Mutating a nanobody against the ParE toxin

Our target is the ParE toxin of an archaeal type II toxin-antitoxin system, parDE.

Target sequence: MSYALIFDQKALKFLESLPKELRERILEKAAAAKHNPIHFFERLEKRSDYKLRVGDYRVIADINHALKRIEVTLIDHRKKVYKKLPKEK

Starting nanobody, numbered sequentially along the chain: QVQLQESGGGLVQPGGSLRLSCAASGSISGLNVMGWYRQTPGNQRELVATITRRGTTEYADSLKGRFTISRENAENTVYLQMNSLKPEDTAIYYCKYEVPLGSSISIAYWGQGTQVTVSS

Here is the predicted structure of the unmutated complex.
Amino acid sequence: MSYALIFDQKALKFLESLPKELRERILEKAAAAKHNPIHFFERLEKRSDYKLRVGDYRVIADINHALKRIEVTLIDHRKKVYKKLPKEK
Amino acid sequence: QVQLQESGGGLVQPGGSLRLSCAASGSISGLNVMGWYRQTPGNQRELVATITRRGTTEYADSLKGRFTISRENAENTVYLQMNSLKPEDTAIYYCKYEVPLGSSISIAYWGQGTQVTVSS
């Protein structure tokens, strides 16, 4: 049973700002992750959320394995994304 | 594009009641789920309640029927009636609007949050 993939508004807005080819690559890889998120996402160091690498971009998500939900909270370039993460703990 | 406007938060004594409301405007989908989540510092947002357009509800187990979610579809507004409030209910309460795009893919819109503080 695959996971539900949910995009927060801010993440979707960022995707819409990208060139079509790059947007499609990110969406395609995120959609592939629905069937096996453990294979695709890596846990962030000292955090509870996850990252998916797509070229120079990073997809940040909260993953609930019990409910089988992947909620994408942030997408940005690798050089910018970690500065935008909210402080946890 | 959906905008959410939350209201009804505030300071209340233990045992008191509050009613939160959240109005959705913009490009409203005919199929959506609205709900409330809450967050305390250092913790993830946790589900409080959700409601579908047809009126199907879901509640966090720990709330023991103290909270009631309802919605007014004509106004695209969701309400959370919170009774018998306890200090542990102190949190920022967020409205969420989730609309499916297809095949288990959805968009989530979040409100700005409204503070609920339960203290003597």

Every structure and outcome here is a computational prediction, and none comes from an assay.

Trial 1 makes three mutations in the nanobody's CDR3 loop, S103T, S104T and A108G, and predicted binding is essentially unaffected. Ser103 hydrogen-bonded to the target's Lys34, which Thr103 only grazes. Thr104 still bonds to that lysine but gives up a backbone pairing with target Leu5. Gly108, like the alanine, bonds backbone to backbone with target Phe7 and Gln9, which needs no side chain. Elsewhere, binder Tyr37 and Leu47 reach target Arg69 and Leu67, perhaps offsetting the losses. The starting sequence remains our working design.

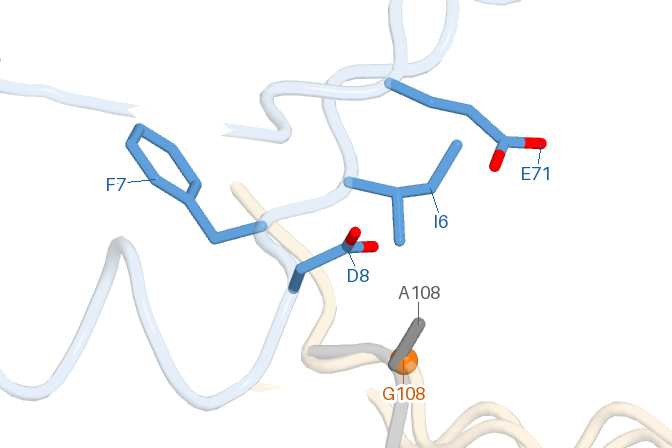
A108G beside target Ile6, Phe7, Asp8 and Glu71, with the old side chain gray, the new one orange and target residues blue. Only one of the repeated predictions is pictured each time, with dashes for its possible hydrogen bonds; only those that persist from model to model count as bonds in the text.

If the binder takes on S104T, I105K and A108E in trial 2, its engagement will likely be severely impaired. The complex cannot be modelled reliably. Ile105 lay against the target's greasy Leu5 and Phe7, a poor home for lysine, and Glu108 would bring negative charge near target Asp8 and Glu71. Having just seen Thr104 tolerated, we can suspect the charges.

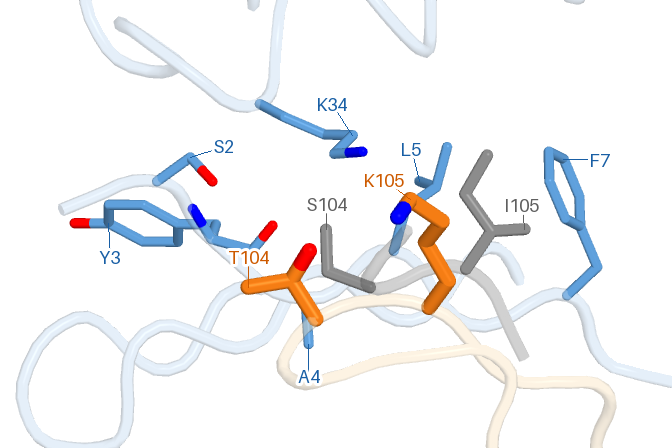
S104T and I105K laid onto the earlier pose, near target Leu5, Phe7 and Lys34.

In trial 3, the interface after K96R, S106I and A108H is plausibly far less stable. No dependable pose emerges. Binder Lys96 formed a salt bridge with target Glu71, while Ser106 and Ala108 paired with the target's backbone along its Leu5 to Asp8 strand. Histidine may crowd that close pairing, though any of the three could contribute.

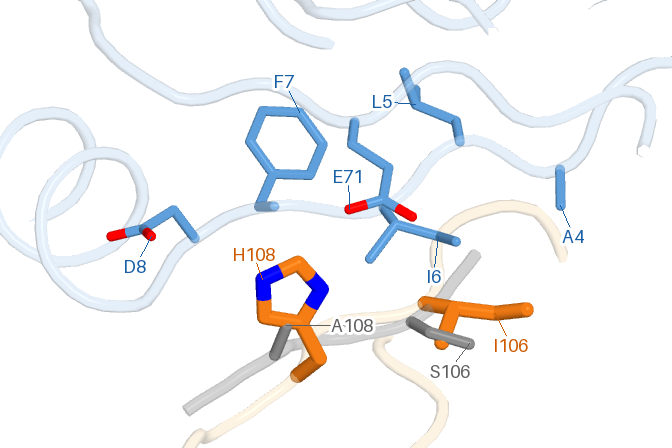
A108H and S106I beside the target strand from Ala4 to Asp8.

Looking at trial 4, with I107Y, A108D and Y109S, the predicted verdict is strongly unfavorable. The binder's placement becomes uncertain. Ile107 rested on target Leu12, and Tyr109 on target Gln9. Serine would remove most of the latter contact, and Asp108 again puts an acid near the target's acids. We cannot judge the new tyrosine separately.

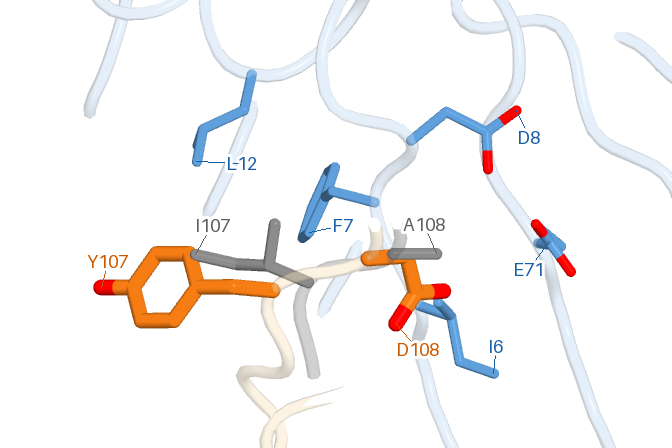
A108D and I107Y laid onto the earlier pose, near target Phe7, Asp8, Leu12 and Glu71.

The predicted effect of K96R and S104T in trial 5, judged against the working design, is neutral. Arg96 keeps both the salt bridge to target Glu71 and the uncomfortable closeness to positive Arg69. Thr104 again holds target Lys34 and releases Leu5. Binder Ser103 loses its bond to Lys34, while binder Gly42 and Ile107 pick up target Glu88 and Gln9. We adopt neither mutation, but arginine now looks an unlikely culprit in trial 3.

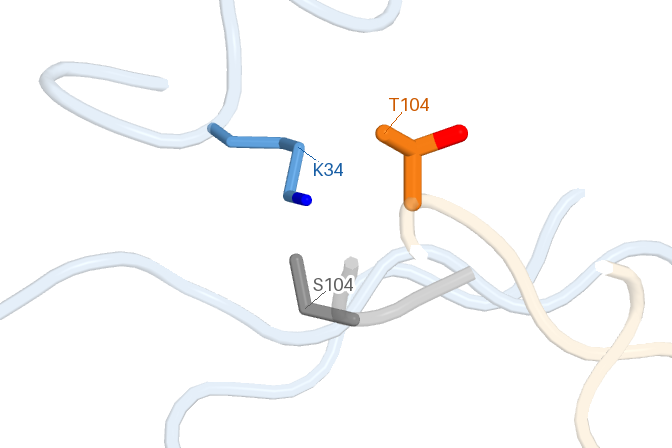
S104T beside target Lys34, with the old binder laid onto the new pose.

On the matter of S104R, S106D and I107P in trial 6, predicted binding suffers badly. Without a trustworthy pose, we reason from the old contacts. Arginine would face the like charge of target Lys34, aspartate would lie against hydrophobic target Ile6, and proline would constrain the backbone in the middle of the paired stretch.

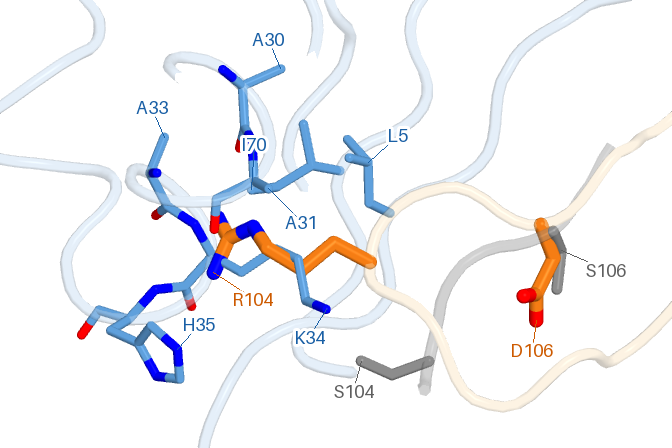
S104R and S106D laid onto the earlier pose, near target Leu5, Lys34 and His35.

If the binder takes on S104D, I107E and Y109D in trial 7, its engagement will likely be much weaker. The model finds no convincing arrangement. An acid could suit the target's Lys34, but the other two replace side chains that covered target Leu12 and Gln9, and burying charge there is probably costly.

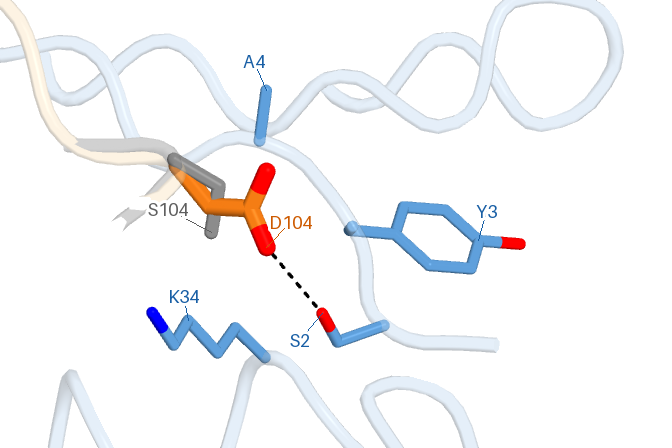
S104D near target Ser2, Tyr3, Ala4 and Lys34.

In trial 8, the interface after I105Y, S106V and A108W is plausibly much less stable. Again the pose is unreliable. All three residues grow where the binder hugs target Leu5 through Phe7. Tryptophan in place of little Ala108 is my leading suspect, since it could hold the backbones apart, but nothing isolates it.

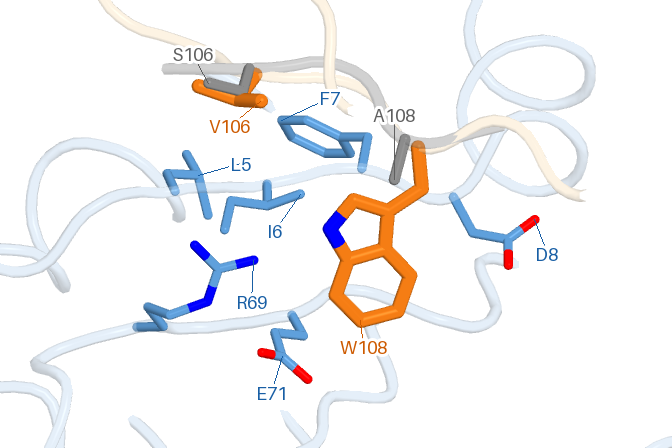
A108W and S106V near target Leu5 through Asp8, Arg69 and Glu71.

Looking at I105L, I107D and Y109W in trial 9, the modelled verdict is decidedly unfavorable. The binder has no well-defined position. Leucine and tryptophan preserve the general chemistry facing target Leu5, Phe7 and Gln9, though not the shape. The starkest change is aspartate opposite target Leu12, where it would trade a hydrophobic contact for a charge.

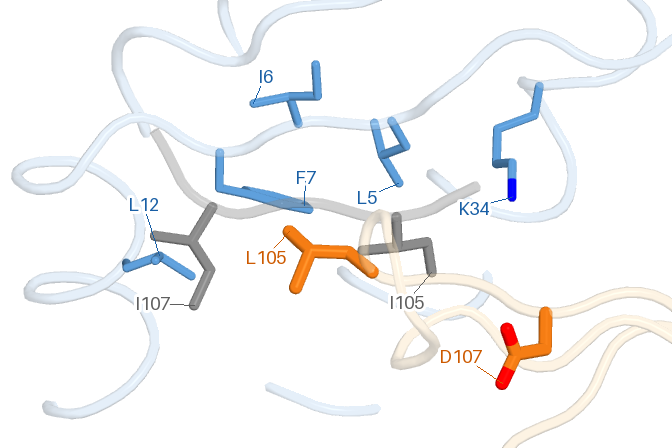
I105L and I107D near target Leu5, Phe7, Leu12 and Lys34.

The expected effect of E98H, S103R and I107M in trial 10 is a large reduction in binding. No credible complex results. Binder Glu98 touched target Ile6 and formed a salt bridge with Arg69, which histidine cannot replace. Arg103 may repel target Lys34, and flexible methionine may fit target Leu12 less neatly than isoleucine did.

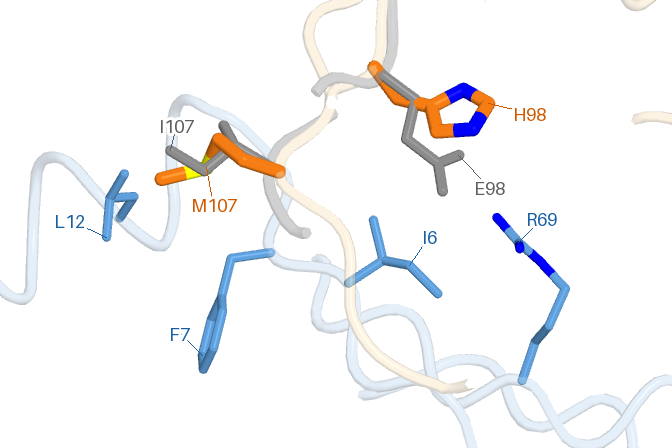
I107M and E98H laid onto the earlier pose, near target Ile6, Phe7, Leu12 and Arg69.

On the matter of L31N and S106L in trial 11, predicted binding improves. Position 31, in CDR1, has no lasting target contact before or after. Leu106 keeps serine's backbone bonds to target Leu5 and Phe7 and offers Ile6 a larger hydrophobic partner, a plausible but unisolated source of the gain. Binder Leu101 now meets target Leu12. Meanwhile, binder Glu98 leaves Ile6, Ser103 lets go of Lys34, and Ser104 trades its Leu5 pairing for a backbone bond to Lys34. Both mutations enter the working design.

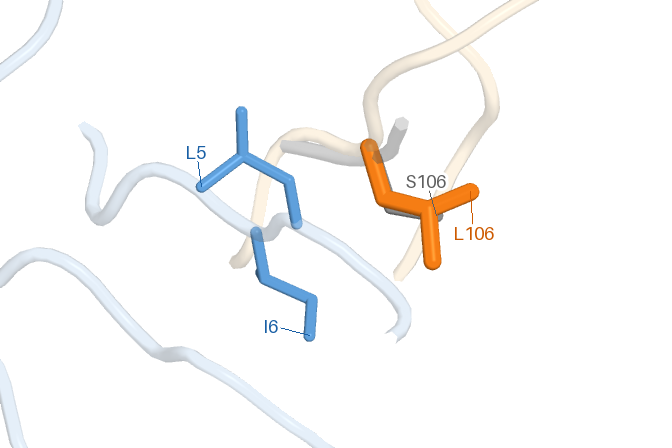
S106L beside target Leu5 and Ile6.

If this binder takes on S104D and I107Y in trial 12, its engagement will likely be greatly impaired. The pose becomes doubtful. Ser104 held target Lys34 and Ile107 met target Leu12. An acid near a lysine and a ring near a leucine both sound reasonable, so those contacts do not explain the result.

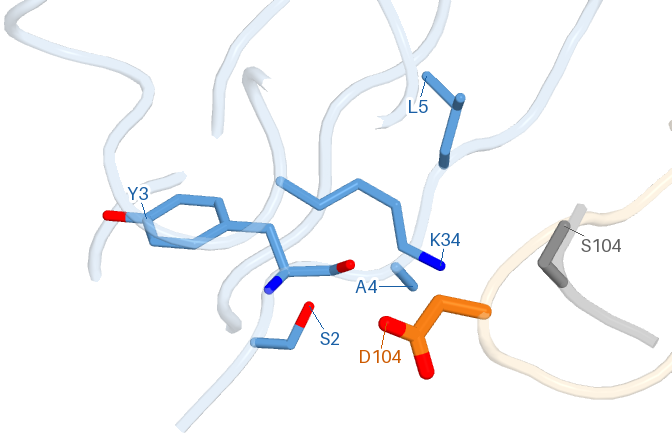
S104D laid onto the earlier pose, near target Ser2 through Leu5 and Lys34.

In trial 13, the interface after E98D, S104L and I107W is plausibly far less stable. We get no reliable structure. The shorter aspartate may struggle to reach target Arg69, leucine puts grease beside the charge of target Lys34, and tryptophan may be too large for the space by target Leu12.

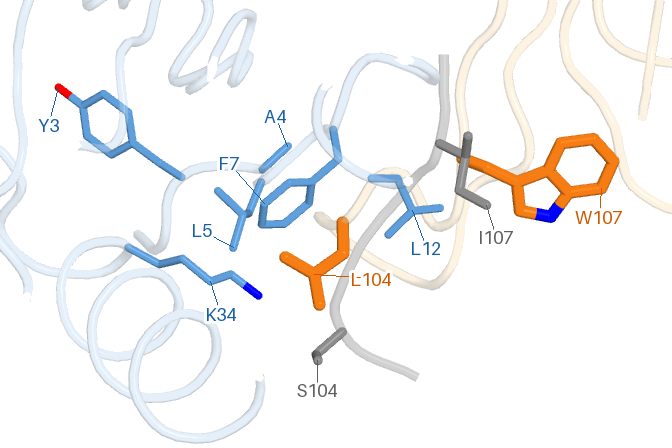
I107W and S104L laid onto the earlier pose, near target Leu5, Phe7, Leu12 and Lys34.

Looking at G30S, S104D and I107Y in trial 14, the predicted verdict is strongly unfavorable. This time we have a pose to inspect. Position 30 stays clear of the target. Asp104 pairs with the backbone of target Leu5 instead of bonding to Lys34, and Tyr107 covers target Phe7 as well as Leu12. But binder Leu101 loses Leu12 and binder Ile105 loses Leu5, suggesting that the loop accommodates this pair at its neighbors' expense.

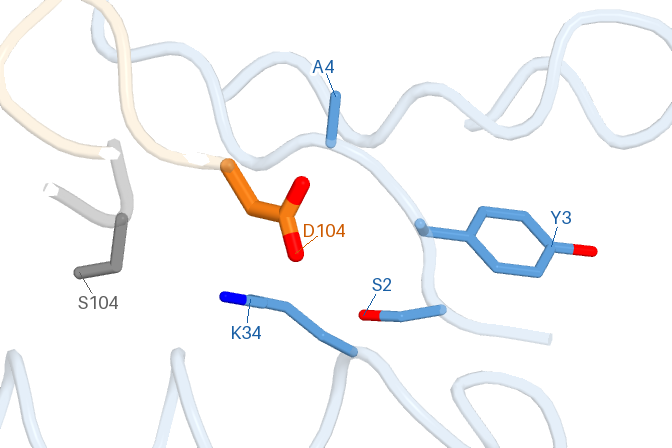
S104D near target Ser2, Tyr3, Ala4 and Lys34.

The computed effect of I105L, L106M and A108G in trial 15 is a steep reduction in binding. Leu105 and Met106 retain their predecessors' contacts with target Leu5, Ile6 and Phe7. Gly108 keeps Phe7 but loses the backbone bond to Gln9. Binder Trp110 loses its bond to target Asp8 and leans on Glu71, while binder Leu47 gains target Leu67. Glycine was tolerated in trial 1, so the combination may be what loosens the fit, although these modest shifts hardly explain so large a drop.

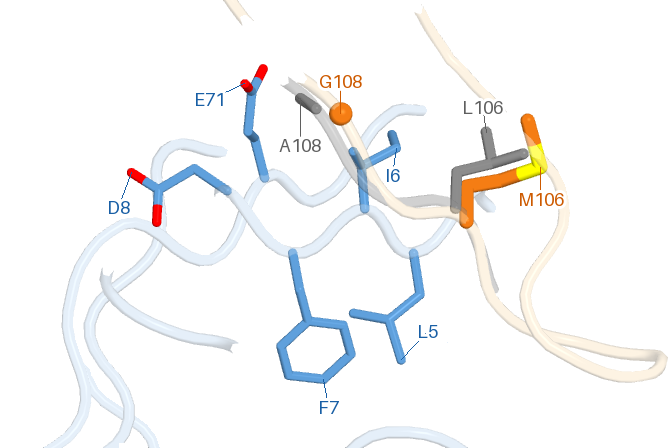
L106M and A108G beside target Leu5 through Asp8 and Glu71.

On the matter of E98W, S104Y and I105F in trial 16, predicted binding suffers heavily. The docking is uncertain. Tryptophan removes the acid that paired with target Arg69, and two adjacent rings may overfill the space around target Leu5, Phe7 and Lys34. More hydrophobic bulk does not guarantee a better fit.

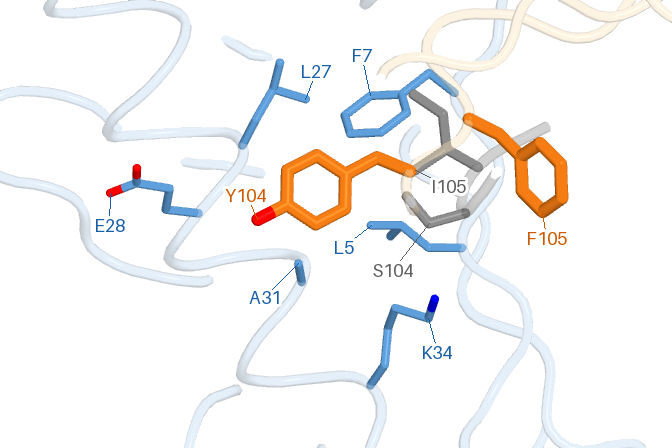
I105F and S104Y near target Leu5, Phe7, Leu27, Ala31 and Lys34.

If the binder takes on L101I, I105Q and L106D in trial 17, its engagement will likely be sharply diminished. No pose is dependable. Isoleucine reshapes the contact with target Leu12, but the likelier trouble is placing polar glutamine and charged aspartate against the target's hydrophobic Leu5, Ile6 and Phe7.

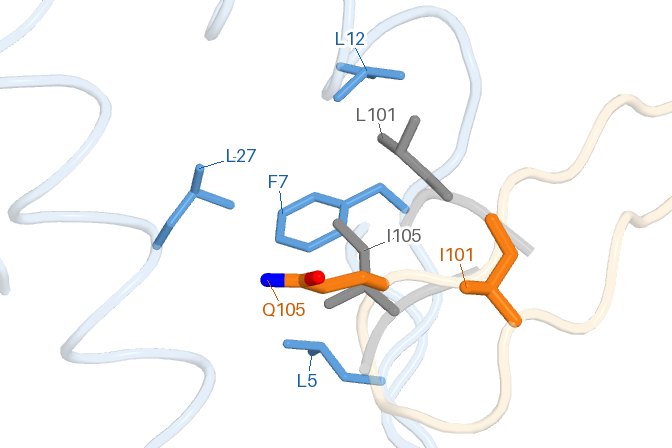
L101I and I105Q laid onto the earlier pose, near target Leu5, Phe7, Leu12 and Leu27.

In trial 18, the interface after G102T, S103P and I107Y is plausibly more stable. Positions 102 and 103 have no persistent target contact before or after. Tyr107 spans target Phe7 and Leu12, and binder Leu101 leaves Leu12, as in trial 14. Here, however, binder Ile105 keeps Leu5, while Ser104 regains its Leu5 pairing and still bonds to Lys34. Binder Trp110 exchanges its bond to target Asp8 for one to Gln9. Threonine and proline may stiffen the loop helpfully, though credit cannot be divided. All three join the working design.

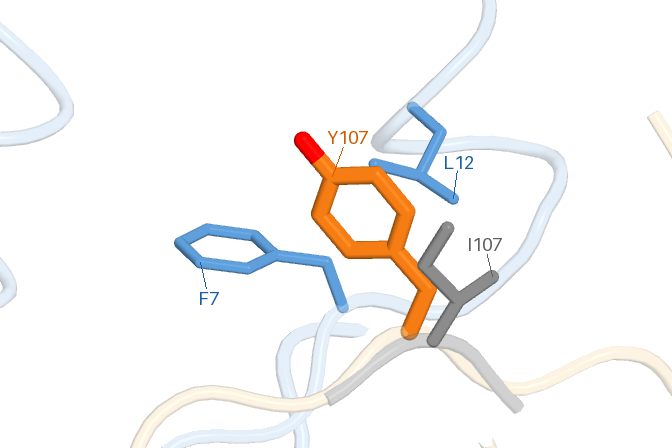
I107Y beside target Phe7 and Leu12.

Looking at E58I, V99A and S104D in trial 19, the predicted verdict is favorable. Neither position 58, in CDR2, nor position 99 holds a target contact before or after. Asp104 gives up the pairing with target Leu5 and makes a backbone hydrogen bond to Lys34, with no salt bridge evident. Binder Leu101 returns to target Leu12, while Tyr107 leaves Phe7. Notice that Asp104 and Tyr107 fared badly together in trials 12 and 14. The changed surroundings presumably accommodate them, though the contacts do not show how. We keep all three mutations.

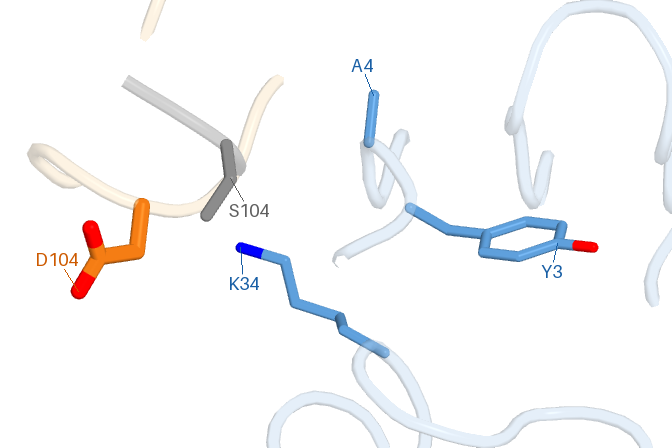
S104D near target Tyr3, Ala4 and Lys34.

This is the best design overall, carrying L31N, E58I, V99A, G102T, S103P, S104D, S106L and I107Y. It is predicted to bind far better than the start, with a confidently modelled interface.

Final sequence: QVQLQESGGGLVQPGGSLRLSCAASGSISGNNVMGWYRQTPGNQRELVATITRRGTTIYADSLKGRFTISRENAENTVYLQMNSLKPEDTAIYYCKYEAPLTPDILYAYWGQGTQVTVSS

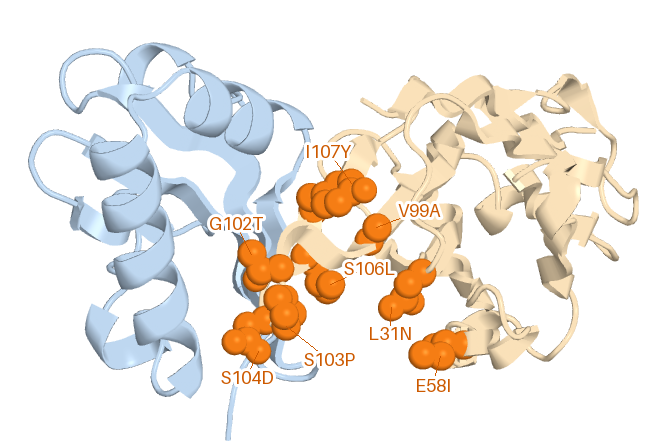
The whole final complex, with the target pale blue, the binder pale orange and side chains that differ from the start as orange spheres.

So what does this target want? The predictions favor a CDR3 that lies along its strand, with binder positions 106 and 108 pairing with the backbone of target Leu5, Phe7 and Gln9. They favor isoleucine at 105 against Leu5 and Phe7, leucine at 106 against Ile6, and a small residue at 108, preferably alanine. Binder Leu101 and Tyr107 cover target Leu12, and Tyr109 covers Gln9.

Around that core, the predictions favor a positive residue at binder position 96 for target Glu71 and glutamate at 98 for Arg69. Position 104 suits a small polar residue near target Lys34, with aspartate favored only in the remodelled binder. In the framework, Gln44 bonds to target Ser48, and Trp110 to Gln9 and Glu71.

The predictions argue against charges from binder positions 105 through 109, bulk at 104 or 108, and replacing Ile105 or Glu98, although each was tried only alongside other mutations. Above all, they favor judging a side chain together with its neighbors, including those that never touch the target.